Nanobody mutants against an Actinomycetes Imm32 family immunity protein

This site on the Imm32 family immunity protein from Actinomycetes mixes acidic side chains with leucines, aromatic rings and exposed backbone. A binder has to cover the nonpolar surface while giving the neighboring polar groups either a partner or access to water.

Target sequence: MTGGGVVLKLLREDSTGEMELSGTRSELLILVRDLRIGQGEIDMAKISDPSPYGRSLSRIEIRKASGNLRISSSGDGESLEVEGGLESLALLADNIDGFALEADQDDHLHVDYFPEHDYLADGSESLVVCIEGDAPELS

Starting nanobody: QLQLVESGGGLVQAGGSLRLSCTASGSIYDAGWFRQGPGKEREFVAYISSDGSKTYYADSVKGRFTISRDNAKNTLYLQMNSLKSEDTAVYYCAAGEKGYRGSFYWGKGTRVTVSS

This is the structural model for those sequences.
Amino acid sequence: MTGGGVVLKLLREDSTGEMELSGTRSELLILVRDLRIGQGEIDMAKISDPSPYGRSLSRIEIRKASGNLRISSSGDGESLEVEGGLESLALLADNIDGFALEADQDDHLHVDYFPEHDYLADGSESLVVCIEGDAPELS
Amino acid sequence: QLQLVESGGGLVQAGGSLRLSCTASGSIYDAGWFRQGPGKEREFVAYISSDGSKTYYADSVKGRFTISRDNAKNTLYLQMNSLKSEDTAVYYCAAGEKGYRGSFYWGKGTRVTVSS
Repeated sequence: MTGGGVVLKLLREDSTGEMELSGTRSELLILVRDLRIGQGEIDMAKISDPSPYGRSLSRIEIRKASGNLRISSSGDGESLEVEGGLESLALLADNIDGFALEADQDDHLHVDYFPEHDYLADGSESLVVCIEGDAPELS
Repeated sequence: QLQLVESGGGLVQAGGSLRLSCTASGSIYDAGWFRQGPGKEREFVAYISSDGSKTYYADSVKGRFTISRDNAKNTLYLQMNSLKSEDTAVYYCAAGEKGYRGSFYWGKGTRVTVSS
């Protein structure tokens, strides 16, 4: 059974390059799976009113390569591209996996390049990951 | 869920100094500071590794800012010297929990205003 209707959303502000990726826990875990495989194309919801961001993107494209990850928007502006070695893809996947399982709706996981980053390459655009839907139980 | 609370922001004259603190609800792995000035994108300021052995700074703050940490107190610091009007921003503490590498939670920020 292919996906059930609710899909990831990605909003982008072109003047800053800032991007916000949001979805339910299960939708984020689909992304985690594809990151670990090192290959995937995930269709996203097209948002008609992306405010306060400038626009929404329609796809994520994951490609295995070598070295640290480059996160960028595609030349046609419709895709988020995530490309890098399997070890680096797995590190990002591990972070999103833990976030999807433990975080609540007020939490934001920031994926921003800084010098000597464990898995991001220089030139990567900033990404914030958020949870939509029910908050995890606190016990 | 790591909770981060920044403090130490305020109004200061150019050339002055401020020390920012960030207290975490639990153990901090990798950590750093980011900032966002009025009408500007968020930018990296400083990074410190989990054991404190490596630090990195944005070029705009090198030689003026020093990041440090006290792991026993789950606290991160940013000493800011020789402040300029361009340093006016909301400063965000950023830190990861155990098991997170290179991805951070951020606090809600503390405002620094540098007057000329």

All structures and effects on binding described here come from computation, not experiment. Residues are numbered sequentially along each chain, without an antibody scheme.

In the starting model, binder residues 100 to 106, in and just after CDR3, lie against a target helix around N95 and the stretch from D107 to Y119. Binder F34, F44, Y47 and Y56 cover target residues between D112 and E116. This design is the first running best.

1. F104Y adds a hydroxyl to binder F104, which rests against target F114 and pairs its backbone with that of H110. The mutant is predicted to be far less able to bind the target. It has no reliable modelled placement, so its contacts are unknown. The ring may sit where a hydroxyl finds neither room nor a partner.

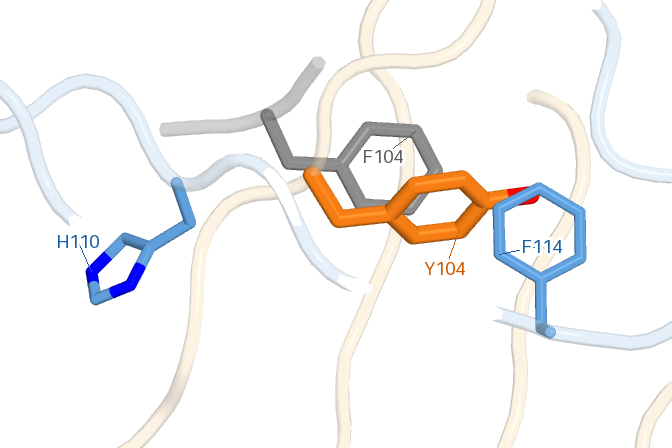
F104Y beside target H110 and F114, with the old side chain gray, the new one orange and target residues blue. Throughout, dashed lines are the polar contacts of just the one model drawn; the text follows the consensus of the predictions, so the two can differ.

2. R101Q/Y105V replaces binder R101, which forms a salt bridge with target D118 and a backbone hydrogen bond to N95, and binder Y105, which touches target D107. Once the pair is introduced, the nanobody is expected to become a much weaker binder. The modelled complex is too uncertain to interpret, and the cost cannot be assigned to either mutation.

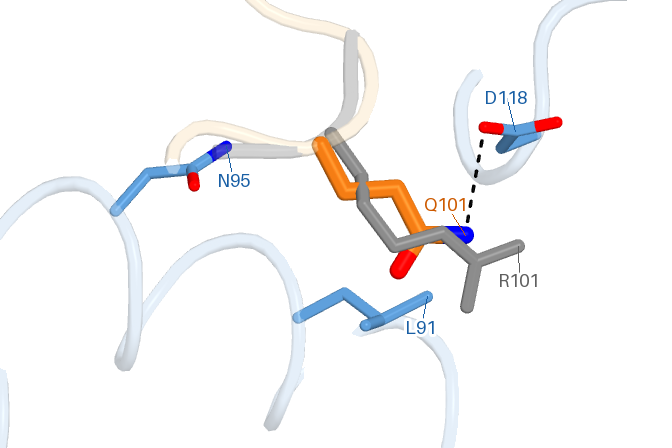
R101Q with target L91, N95 and D118.

3. S103F puts a large ring in place of binder S103, which hydrogen-bonds to target N95 and Y119 and sits against N95 and L109. Predicted affinity falls sharply relative to the running best. No dependable binding geometry emerges, but a plausible reading is that phenylalanine overfills a space suited to serine.

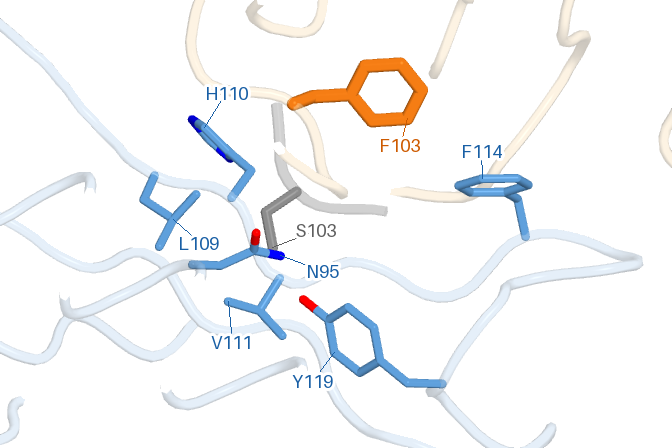
S103F among target N95, L109, H110, V111, F114 and Y119.

4. S103T keeps a hydroxyl at the same binder position, next to target N95, L109 and Y119, and adds a methyl group. In terms of predicted binding, it is a large step backward, again without a trustworthy pose. Since threonine can still form hydrogen bonds, its branching and extra volume are the likelier problem.

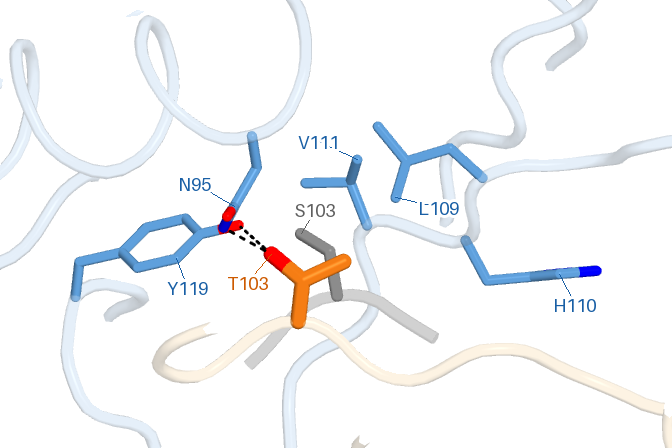
S103T among target N95, L109, H110, V111 and Y119.

5. Y100W enlarges binder Y100, which lies against target N95, G98 and L109 and hydrogen-bonds to the backbone of G98 and F99. The mutant is predicted to be better able to bind, and it becomes the running best. Tryptophan gives up those hydrogen bonds and contacts target N95, F99 and L109, while binder R42 gains a salt bridge to target D112. The broader ring probably covers this nonpolar patch well enough to repay the lost bonds.

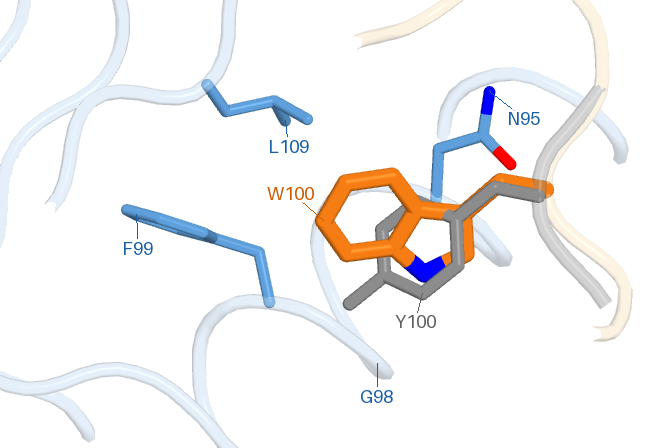
Y100W against target N95, G98, F99 and L109.

6. Y56R/W100L changes binder Y56, which leans on target P115 and E116, and binder W100, on target N95, F99 and L109. With both introduced, the nanobody is computed to bind about as tightly as before, and the running best stays. R56 forms a salt bridge with target E116 but leaves P115, while L100 keeps target N95 and L109 but loses F99. The charge pair may offset the reduced packing, or both changes may matter little.

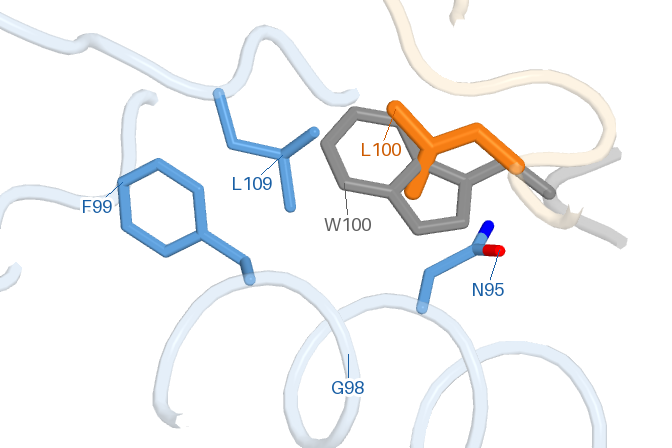
W100L against target N95, G98, F99 and L109.

7. G102A adds a methyl to binder G102, whose backbone hydrogen-bonds to target H117. Modelled affinity decreases against the running best. Alanine keeps that bond and adds contact with target F114, H117 and D118, so lost contacts do not explain the result. The methyl may crowd the site, or the loop may need a backbone shape that glycine adopts more easily.

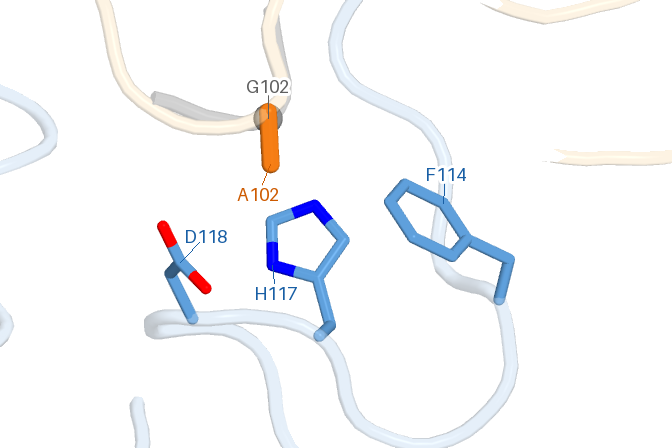
G102A near target F114, H117 and D118.

8. Y105H puts a smaller, more polar ring at binder Y105, which now touches target F99 as well as D107. For predicted binding, this is a major setback from the running best. The mutant cannot be placed with confidence. Poorer coverage of target F99 or an unsatisfied ring nitrogen could contribute, but the cause is unresolved.

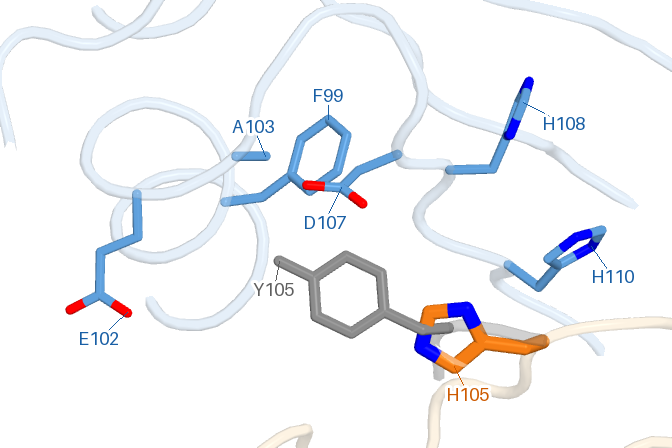
Y105H with target F99, E102, D107, H108 and H110.

9. R101S/Y105V shortens binder R101, which touches target L91, bonds to N95 and pairs with D118, and removes the binder Y105 ring from target F99 and D107. The mutant is expected to be about as able to bind, and is not carried forward. S101 keeps the backbone bond to target N95 and hydrogen-bonds to D118, while V105 only grazes target H108 and H110. The salt bridge thus appears dispensable, although a benefit from serine could be hiding a cost from valine.

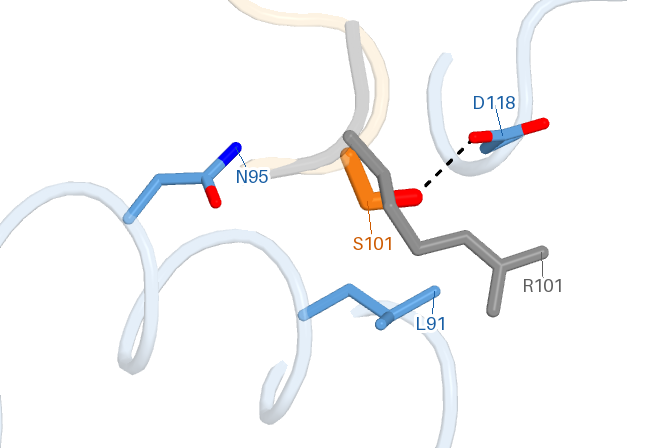
R101S with target L91, N95 and D118.

10. F104Y returns, now alongside W100, with binder F104 still against target F114 and paired with the H110 backbone. Once the hydroxyl is added, the nanobody is predicted to become a far weaker binder, with no well-defined pose. The same result in both backgrounds suggests a local intolerance of the hydroxyl.

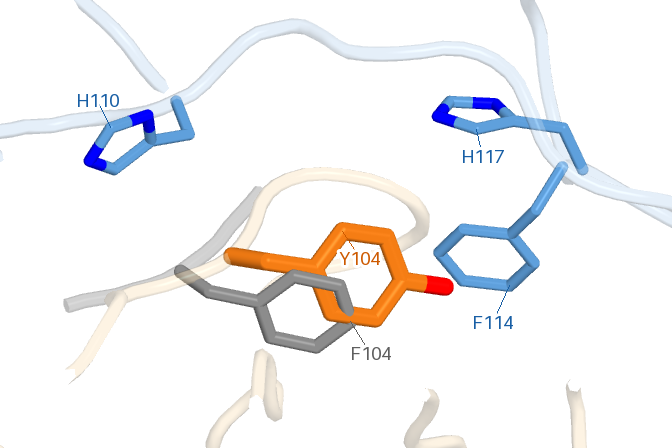
F104Y beside target H110, F114 and H117.

11. R101N/S103F alters binder R101, at target L91, N95 and D118, together with binder S103, at target N95, L109 and Y119. Computed affinity drops steeply from the running best, and the new contacts cannot be read reliably. The earlier S103F mutant makes crowding by phenylalanine a sufficient explanation, leaving the effect of asparagine unknown.

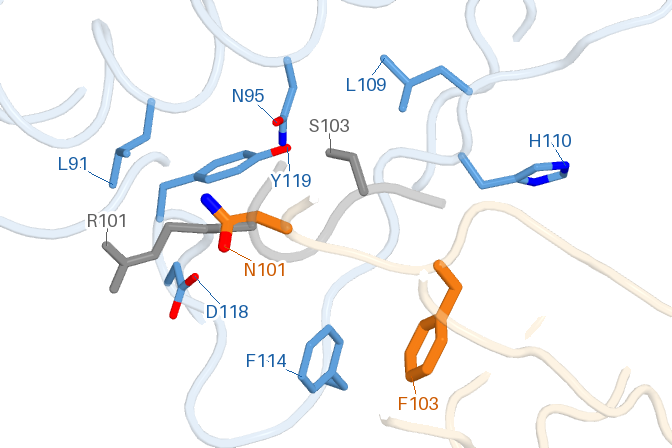
R101N/S103F among target L91, N95, L109, F114, D118 and Y119.

12. Y56H exchanges the binder tyrosine lying on target P115 and E116 for histidine. In predicted binding it is neither a gain nor a loss, so the running best keeps tyrosine. H56 loses target P115 but touches and hydrogen-bonds to E116. As with arginine here, a polar interaction with the glutamate seems an adequate trade.

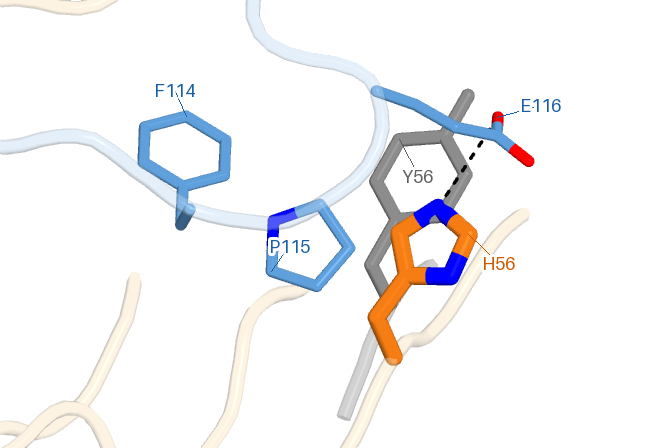
Y56H beside target F114, P115 and E116.

13. R101N/S103R removes the binder arginine paired with target D118 and puts one in place of the serine bonded to target N95 and Y119. The mutant is predicted to be much less able to bind, and its position on the target is uncertain. Neither mutation is isolated, but the result fits a size limit at binder position 103 that positive charge cannot overcome.

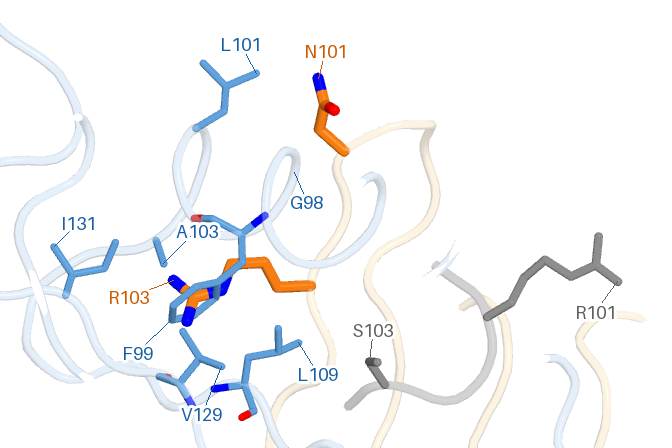
R101N/S103R laid onto the earlier design's pose, with target G98, F99, L101, A103, L109, V129 and I131.

14. R101H/S103A replaces the same binder pair, removing the arginine that meets target L91 and D118 and the hydroxyl bonded to target N95 and Y119. With these mutations the nanobody becomes a tighter binder in the model, and this is the new running best. H101 lies against target L91 and Y119, with backbone hydrogen bonds to N95 and Y119. A103 retains contact with target N95 and L109. Compact packing may matter more here than the lost polar interactions, though neither mutation can take the credit alone.

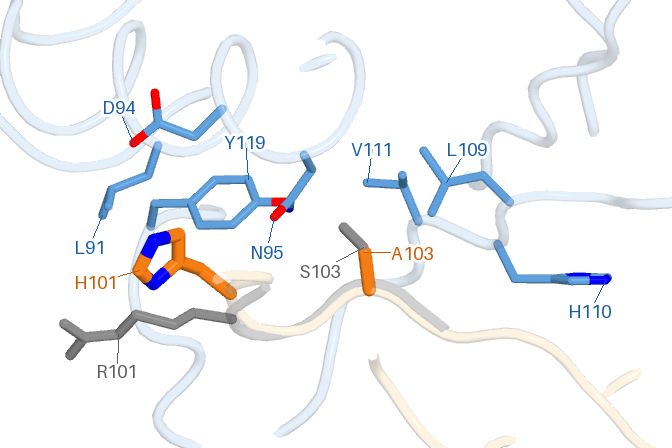
R101H/S103A among target L91, D94, N95, L109 and Y119.

15. E97R reverses the charge of binder E97, which has no consistent contact with the target. Predicted affinity increases greatly, and the mutant becomes the running best. R97 lies against target E102 and forms a salt bridge with it. Elsewhere, binder Y105 gains a hydrogen bond to target E102, binder W100 reaches target G98, and the binder Q1 backbone bonds to target D107. The reversal probably turns repulsion from an acidic surface into attraction and helps neighboring residues settle.

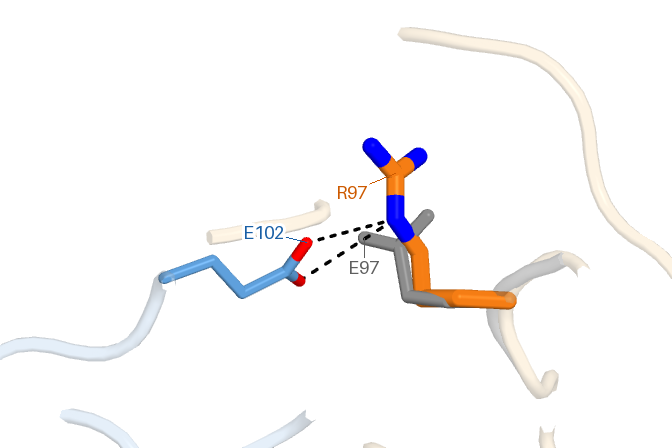
E97R with target E102.

16. Y56W/Y105T enlarges binder Y56, now touching only target E116, and shrinks binder Y105, which contacts target F99 and D107 and bonds to E102. In modelled binding, this is a step backward from the running best. W56 still meets target E116, but T105 merely brushes target H108. Binder R97 switches its salt bridge from target E102 to D107, and binder W100 loses target G98. These shifts point toward position 105, although Y56W is not tested alone.

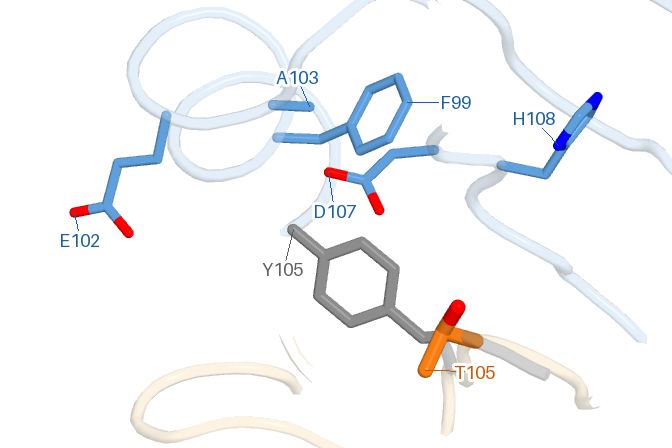
Y105T with target F99, E102, A103, D107 and H108.

17. W100F/Y105V shrinks binder W100, on target G98, F99 and L109, and binder Y105, at target F99, E102 and D107. The mutant is predicted to be far less able to bind. F100 keeps the tryptophan's partners and adds target N95, whereas V105 makes only faint contact with target H108. Binder R97 no longer nestles against target E102, and the binder loses its Q1 hydrogen bond to target D107 and its R42 salt bridge to target D112. Since valine is tolerated in mutant 9, the loss may reflect shrinking both rings together, or a greater role for tyrosine once R97 is present.

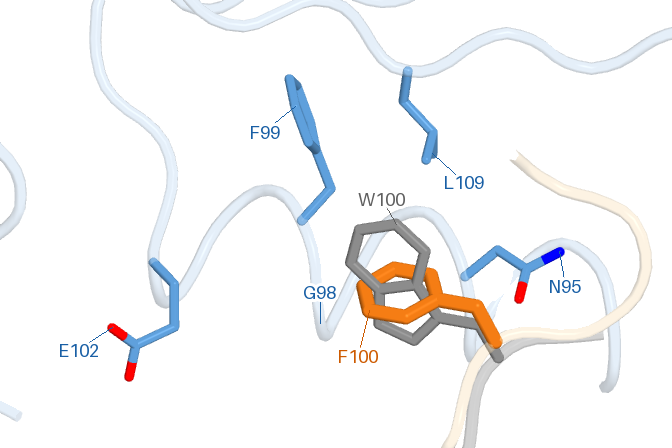
W100F against target N95, G98, F99, E102 and L109.

The best design overall is mutant 15, which carries E97R/Y100W/R101H/S103A. It has a confidently modelled interface and is predicted to bind far better than the start.

Final sequence: QLQLVESGGGLVQAGGSLRLSCTASGSIYDAGWFRQGPGKEREFVAYISSDGSKTYYADSVKGRFTISRDNAKNTLYLQMNSLKSEDTAVYYCAAGRKGWHGAFYWGKGTRVTVSS

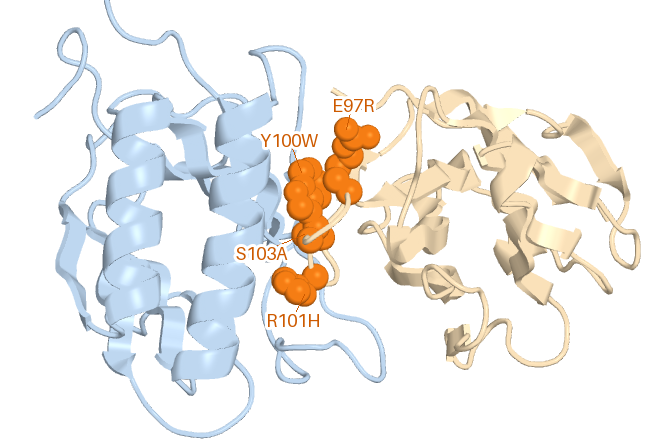
The final complex, with the target pale blue, the binder pale orange and the E97R/Y100W/R101H/S103A side chains as orange spheres.

The predictions favor a binder whose CDR3 combines a well-placed positive charge with close packing. That means arginine at binder position 97 facing target E102, tryptophan at 100 over target G98, F99 and L109, and tyrosine at 105 reaching target F99, E102 and D107. Binder H101 and A103 are favored as a pair against target L91, N95, L109 and Y119, with no need for a salt bridge to D118. Binder G102 and F104 are best retained, along with their backbone bonds to target H117 and H110. Binder position 56 appears more permissive, and the framework contacts of F34, R42, F44 and Y47 remain untested by mutation.

In the binder, the predictions disfavor anything larger than serine at 103, a ring hydroxyl at 104, a methyl at 102 and histidine at 105. Small branched residues at 105 are also a risk, particularly alongside R97.